Changes to a minibinder against an anti-sigma factor antagonist

The target is the anti-sigma factor antagonist from Coriobacteriia.

Target sequence: MALSITTTGPASERLVTVTGEVDVSNAAELRSELDTALATGASTVRVDLAGVPYIDSTGIGVLVGAAHRADEAGADLAVLNPQRNVARVLDMLGVSGELGIGD

Starting binder sequence: SNALVEELGKQAREILKKQGVEKNLDKAVEAFKKLAKEVVDKVKEEGPEEEVIKKWYGNMGNRLYKTFKKLGIDPELAVPLQFALAKALNQ

Computed backbone of the complex, before any changes:
Amino acid sequence: MALSITTTGPASERLVTVTGEVDVSNAAELRSELDTALATGASTVRVDLAGVPYIDSTGIGVLVGAAHRADEAGADLAVLNPQRNVARVLDMLGVSGELGIGD
Amino acid sequence: SNALVEELGKQAREILKKQGVEKNLDKAVEAFKKLAKEVVDKVKEEGPEEEVIKKWYGNMGNRLYKTFKKLGIDPELAVPLQFALAKALNQ
Repeated sequence: MALSITTTGPASERLVTVTGEVDVSNAAELRSELDTALATGASTVRVDLAGVPYIDSTGIGVLVGAAHRADEAGADLAVLNPQRNVARVLDMLGVSGELGIGD
Repeated sequence: SNALVEELGKQAREILKKQGVEKNLDKAVEAFKKLAKEVVDKVKEEGPEEEVIKKWYGNMGNRLYKTFKKLGIDPELAVPLQFALAKALNQ
């Protein structure tokens, strides 16, 4: 239930590990952590969703927004390890490419 | 049909109002309706294959994001609206 976000790695290559459900009640925490990772001047920010069993459209908006802001900063943001249900929703919305998700 | 786009417009207004959008609300709803209609029309024209649908959802989402940014609206709100369209077209 509780959302846990941990950022690791060198300043140039951040790994943001997310555990728990993301929805409107806690999406702001995810947004803040992603923006902090980008503020370090990272050339890559990876968002590991292996521990995320559910993310709603607000949370997906946070990911897409962060990807746009990464682009503007010249950084590469990519989502890693989305669970099947999450990956399916991201693919259905046509945002997988923006989030660096390959097949 | 225009009925689907009108219903989606009503949903978009409700979502944006609940998120505190006041200034430029009408413009945001109209922008969404225009882009949603383009998606519906393109899917009818090119066929409802999954690849066609994903192509036009992505295009619409990107354009809506940019439009909301120009209107001073939280551009991340484009994704909940995109999601509403996706749900309507997958019924």

All structures and binding outcomes here are computed, not measured.

1. Does V79→A + Q82→L disrupt the binder's association with the target? Yes, predicted association is severely disrupted. In binder helix 4, V79 rests against target I60, G61 and V64, while Q82 hydrogen-bonds to the backbone of target L93. The variant has no reliable placement, perhaps because alanine fills less space and leucine's side chain cannot form that bond.

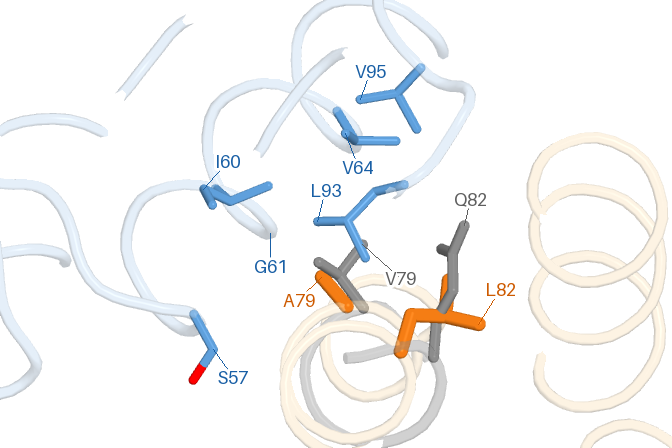
V79→A + Q82→L near target I60, V64 and L93, with old side chains gray, new ones orange and target residues blue. Dashes in these pictures mark polar contacts in a single prediction; the text counts only contacts that most of the models share.

2. How does K23→E + Q82→Y fare against the parent sequence, still the starting binder? It is predicted to fare far worse. Binder loop residue K23 has no steady target contact, so suspicion falls on replacing Q82's amide with a bulky ring beside target L93, though no dependable complex emerges to check this.

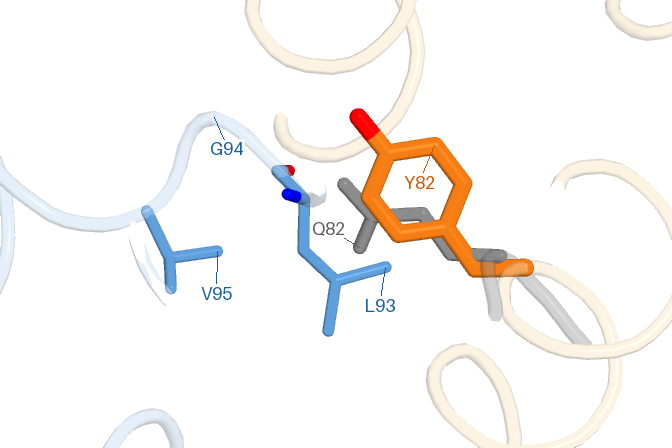
Q82→Y beside target L93, G94 and V95.

3. Is E76→D + F83→L an upgrade? No, a predicted downgrade. In helix 4, E76 forms salt bridges with target R31 and R69, and F83 lies against target S57, V89, M92 and L93. Both changes keep the side chain's general character, and with the variant's position uncertain, the contacts do not explain the decline.

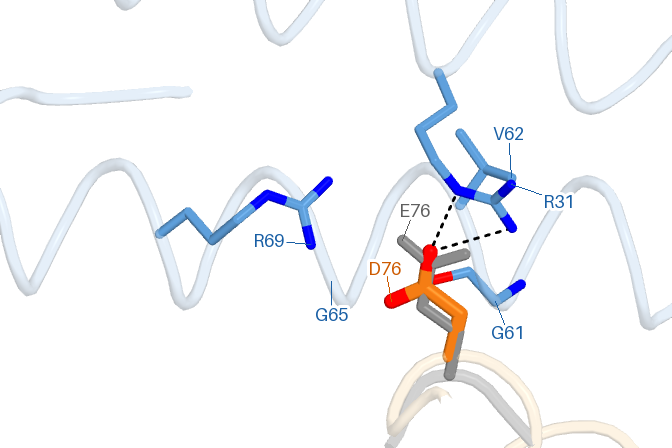
E76→D with target R31, G61, V62 and R69.

4. Does Y65→Q + V79→A disrupt association? Yes, modelled association suffers greatly. Y65, in helix 3, lays its ring against target G65 and H68, and V79 covers the neighbouring I60, G61 and V64. Both changes remove nonpolar surface, which may be why the binder finds no convincing fit.

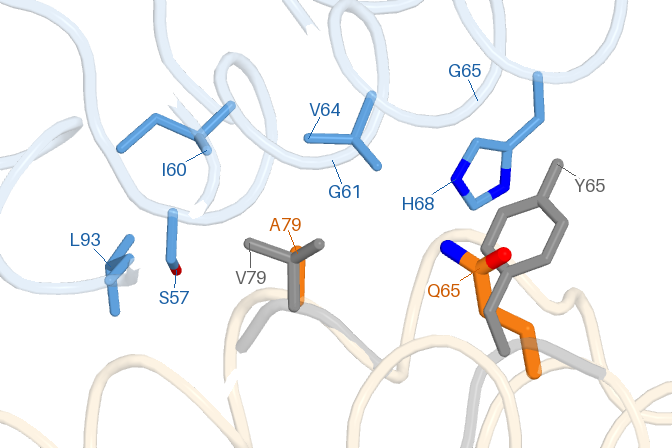
Y65→Q + V79→A near target I60, V64, G65 and H68.

5. How does V79→A + Q82→R compare with the parent sequence? It fares far worse in the prediction, with no clear binding arrangement. Alanine offers less to target I60 and V64, while arginine brings extra length and charge to where glutamine meets target L93. Either could be responsible.

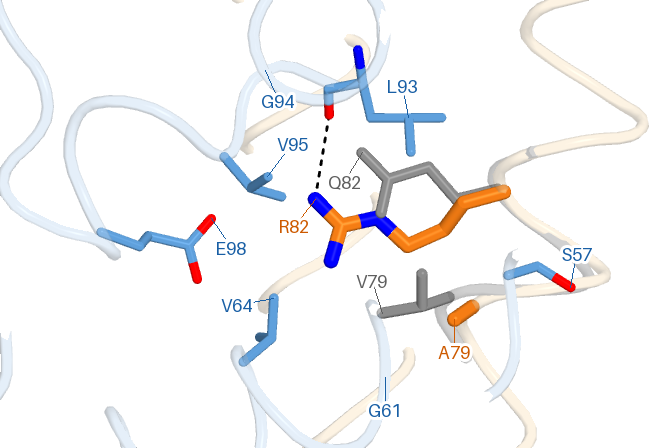
V79→A + Q82→R near target G61, V64, L93 and E98.

6. Is Q19→H + E76→D an upgrade? Yes, a large predicted upgrade, and it becomes the parent sequence. In helix 1, H19 grazes target V24, as glutamine does, and also T58. The shorter D76 keeps the salt bridges to target R31 and R69 and lies against R31 instead of G65, while binder D74 gains a salt bridge to R31. Better pairing with these arginines may explain the gain, but neither change is tested alone.

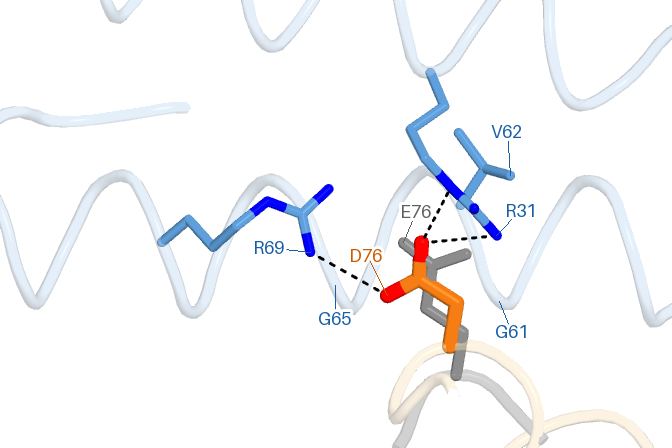
E76→D among target R31, G61, V62, G65 and R69.

7. Does Q82→E + F83→L disrupt association? Yes, computed association is badly disrupted, leaving no trustworthy complex. Charged glutamate cannot donate a hydrogen bond to the backbone of target L93 as glutamine can, a plausible cause. The effect of replacing F83 beside target S57, M92 and L93 cannot be separated out.

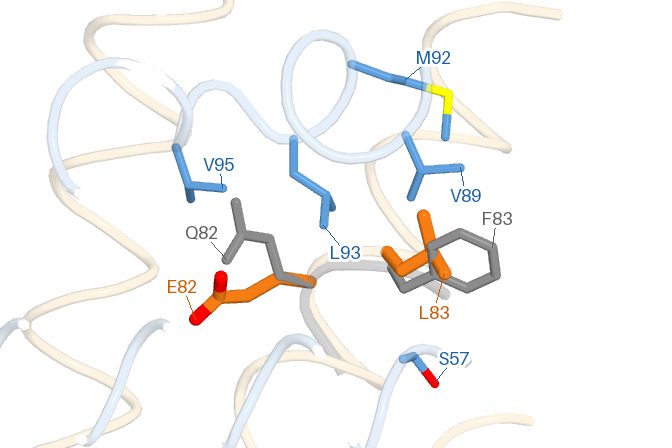
Q82→E + F83→L near target S57, M92 and L93.

8. How does P80→T fare against the parent sequence? It is expected to fare far worse. P80, in helix 4, sits against target S57, and the threonine variant cannot be placed with confidence. Proline's rigid ring may supply a close fit or a local backbone shape that threonine does not.

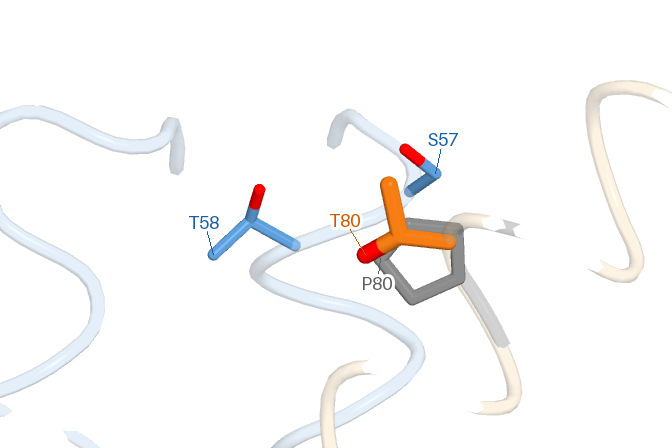
P80→T beside target S57 and T58.

9. Is Y65→W + F83→L an upgrade? No, a steep predicted downgrade. Tryptophan is aromatic but may be too large for tyrosine's place against target G65 and H68. That is tentative, since the binding geometry is unresolved and F83, next to target M92 and L93, changes too.

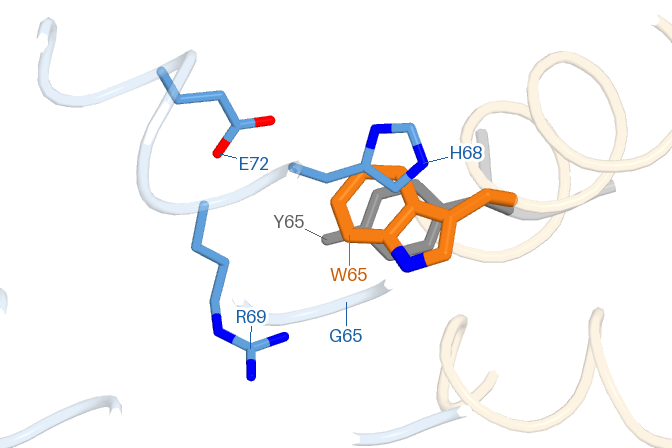
Y65→W with target G65, H68, R69 and E72.

10. Does D74→H disrupt association? Yes, predicted association is weakened. This binder loop residue trades its salt bridge with target R31 for a hydrogen bond and packing, and binder D76 stops lying against R31. Mostly neutral histidine probably suits the arginine less well than a negative charge does.

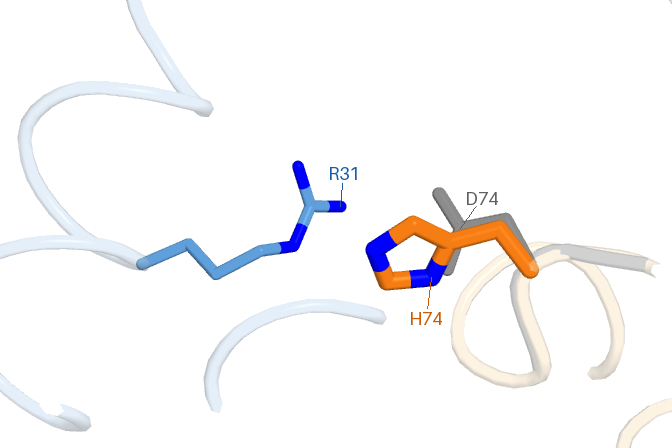
D74→H beside target R31.

11. How does D76→Y + Q82→L compare with the parent sequence? It is computed to fare far worse, with no settled position on the target. Tyrosine removes the charge that pairs with target R31 and R69, and leucine removes the amide that bonds to target L93. Both losses plausibly matter.

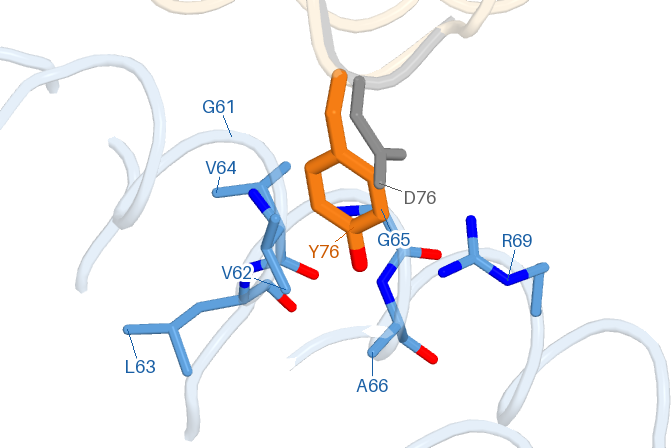
D76→Y, overlaid on the parent sequence's pose, near target G61, V62, G65 and R69.

12. Is Y65→Q + D76→Q an upgrade? No, a major downgrade in the prediction. Glutamine can reproduce neither Y65's flat face against target G65 and H68 nor D76's salt bridges to target R31 and R69, which may be why no credible complex appears.

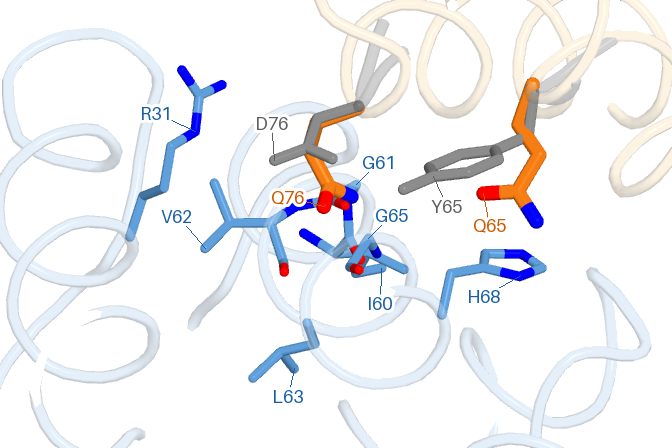
Y65→Q + D76→Q, overlaid on the parent sequence's pose, near target R31, G65 and H68.

13. Does D76→S + Q82→F disrupt association? Yes, modelled association is heavily disrupted, and the binder's placement is uncertain. As in round 11, the likely cost is losing the acid facing target R31 and R69, the hydrogen bond to target L93, or both.

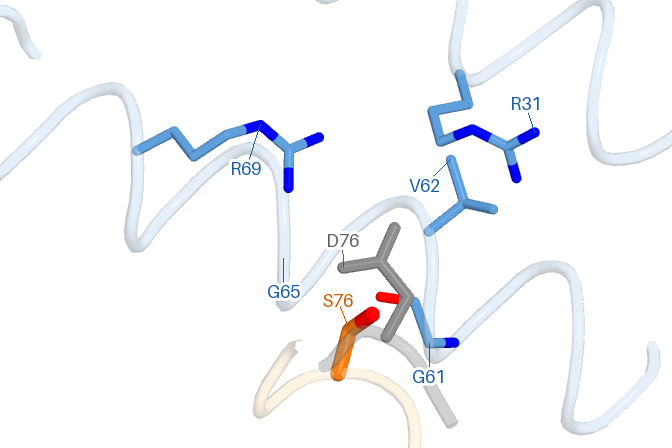
D76→S with target R31, V62 and R69.

14. How does N62→K + F83→A fare against the parent sequence? It is predicted to fare far better and is carried forward. In helix 3, position 62 swaps a hydrogen bond to target H68 for packing against target E98, whose negative charge may suit lysine. A83 only brushes target S57 and L93 and loses F83's contact with M92. The ring appears dispensable here, though neither change can take sole credit.

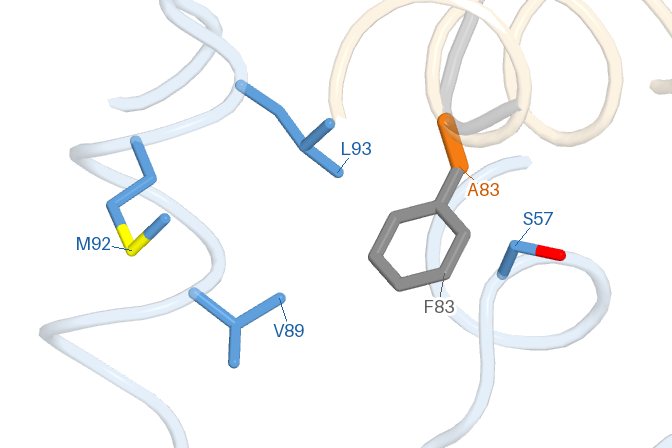
F83→A near target S57, V89, M92 and L93.

15. Is Y65→Q an upgrade? No, a sharp predicted downgrade, with no reliable fit to the target. This round isolates position 65. Target G65 has no side chain, so it probably leaves a flat patch beside H68 that tyrosine's ring covers better than a flexible amide can.

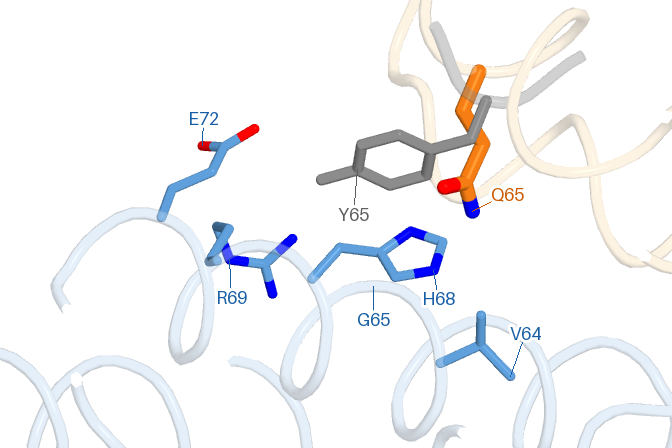
Y65→Q with target V64, G65 and H68.

16. Does E50→I + Y65→L disrupt association? Yes, computed association is greatly impaired, and no clear arrangement emerges. In helix 3, E50 forms a salt bridge with target R88 despite lying near the like-charged target D91. Isoleucine forfeits that bridge, and branched leucine may cover target G65 and H68 poorly.

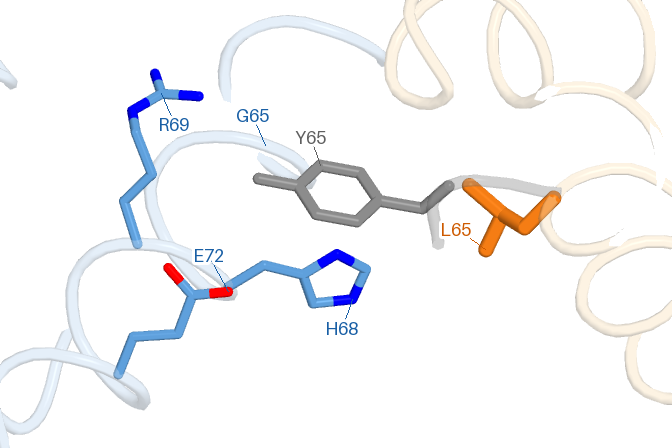
Y65→L near target G65, H68 and E72.

17. How does E50→Q + K54→N compare with the parent sequence? It is predicted to fare far worse. Q50 loses the salt bridge to target R88 and only skims D91 and M92. Nearby in helix 3, N54 hydrogen-bonds to target D91 in place of a salt bridge and contacts G94 instead of M92. Binder Y65 also loses contact with target G65. The missing charge pairs are a likely cause.

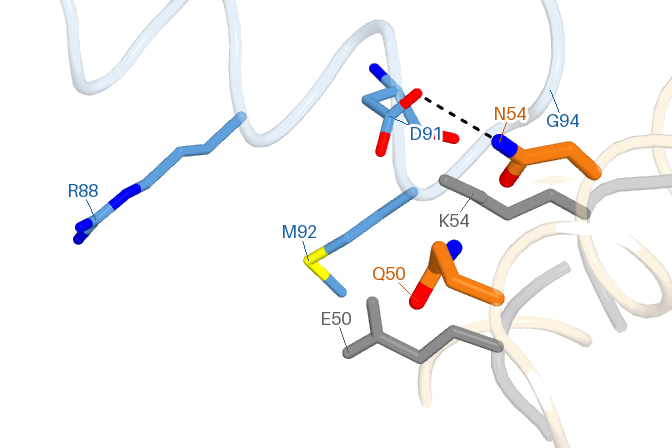
E50→Q + K54→N with target R88, D91, M92 and G94.

18. Is Y57→V an upgrade? Yes, a predicted upgrade, and the change is kept. At this helix 3 position, both tyrosine and valine rest against target L93. A compact nonpolar side chain suits a leucine neighbour, but the unchanged contact does not explain the gain.

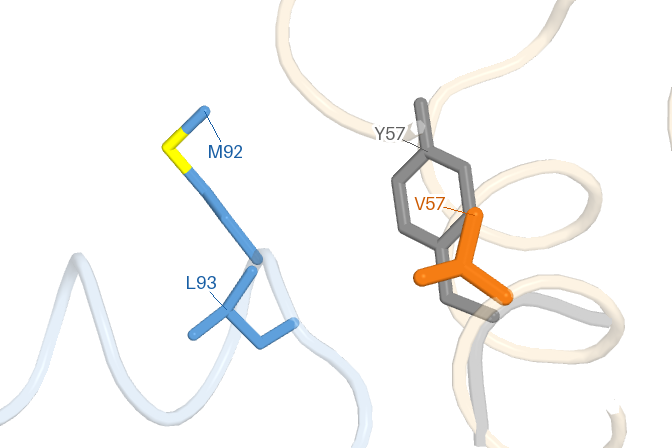
Y57→V beside target M92 and L93.

The best design overall carries Q19→H + Y57→V + N62→K + E76→D + F83→A. It is predicted to bind far better than the starting binder, through a confidently modelled interface in which H19 now hydrogen-bonds to target T58.

Final binder sequence: SNALVEELGKQAREILKKHGVEKNLDKAVEAFKKLAKEVVDKVKEEGPEEEVIKKWVGNMGKRLYKTFKKLGIDPDLAVPLQAALAKALNQ

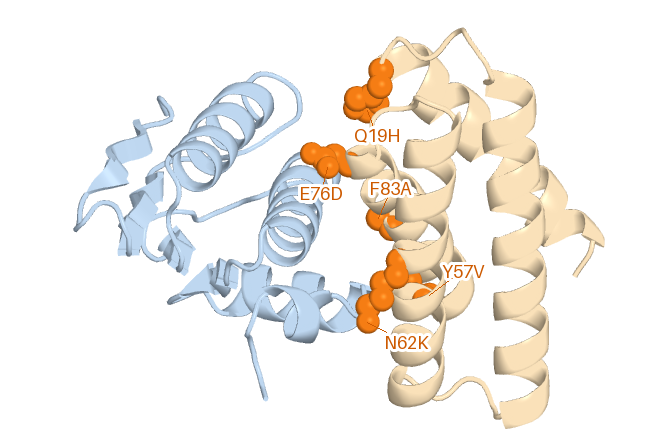
The whole final complex, with the target pale blue, the binder pale orange and side chains that differ from the start as orange spheres.

Against this target, the predictions favor close packing bordered by complementary charges. Single changes give the clearest guidance: tyrosine at binder position 65 against target G65 and H68, proline at 80 against target S57, aspartate at 74 facing target R31, and valine over tyrosine at 57 beside target L93.

Paired changes suggest, less directly, aspartate at 76 for target R31 and R69, valine at 79 for target I60, G61 and V64, and glutamine at 82 for the backbone of target L93. They also support binder E50 and K54 opposite target R88 and D91. Binder H19, K62 and A83 are favored as members of their pairs.

The predictions argue against neutralizing these salt-bridging residues, replacing binder Y65, P80 or Q82, or shrinking V79.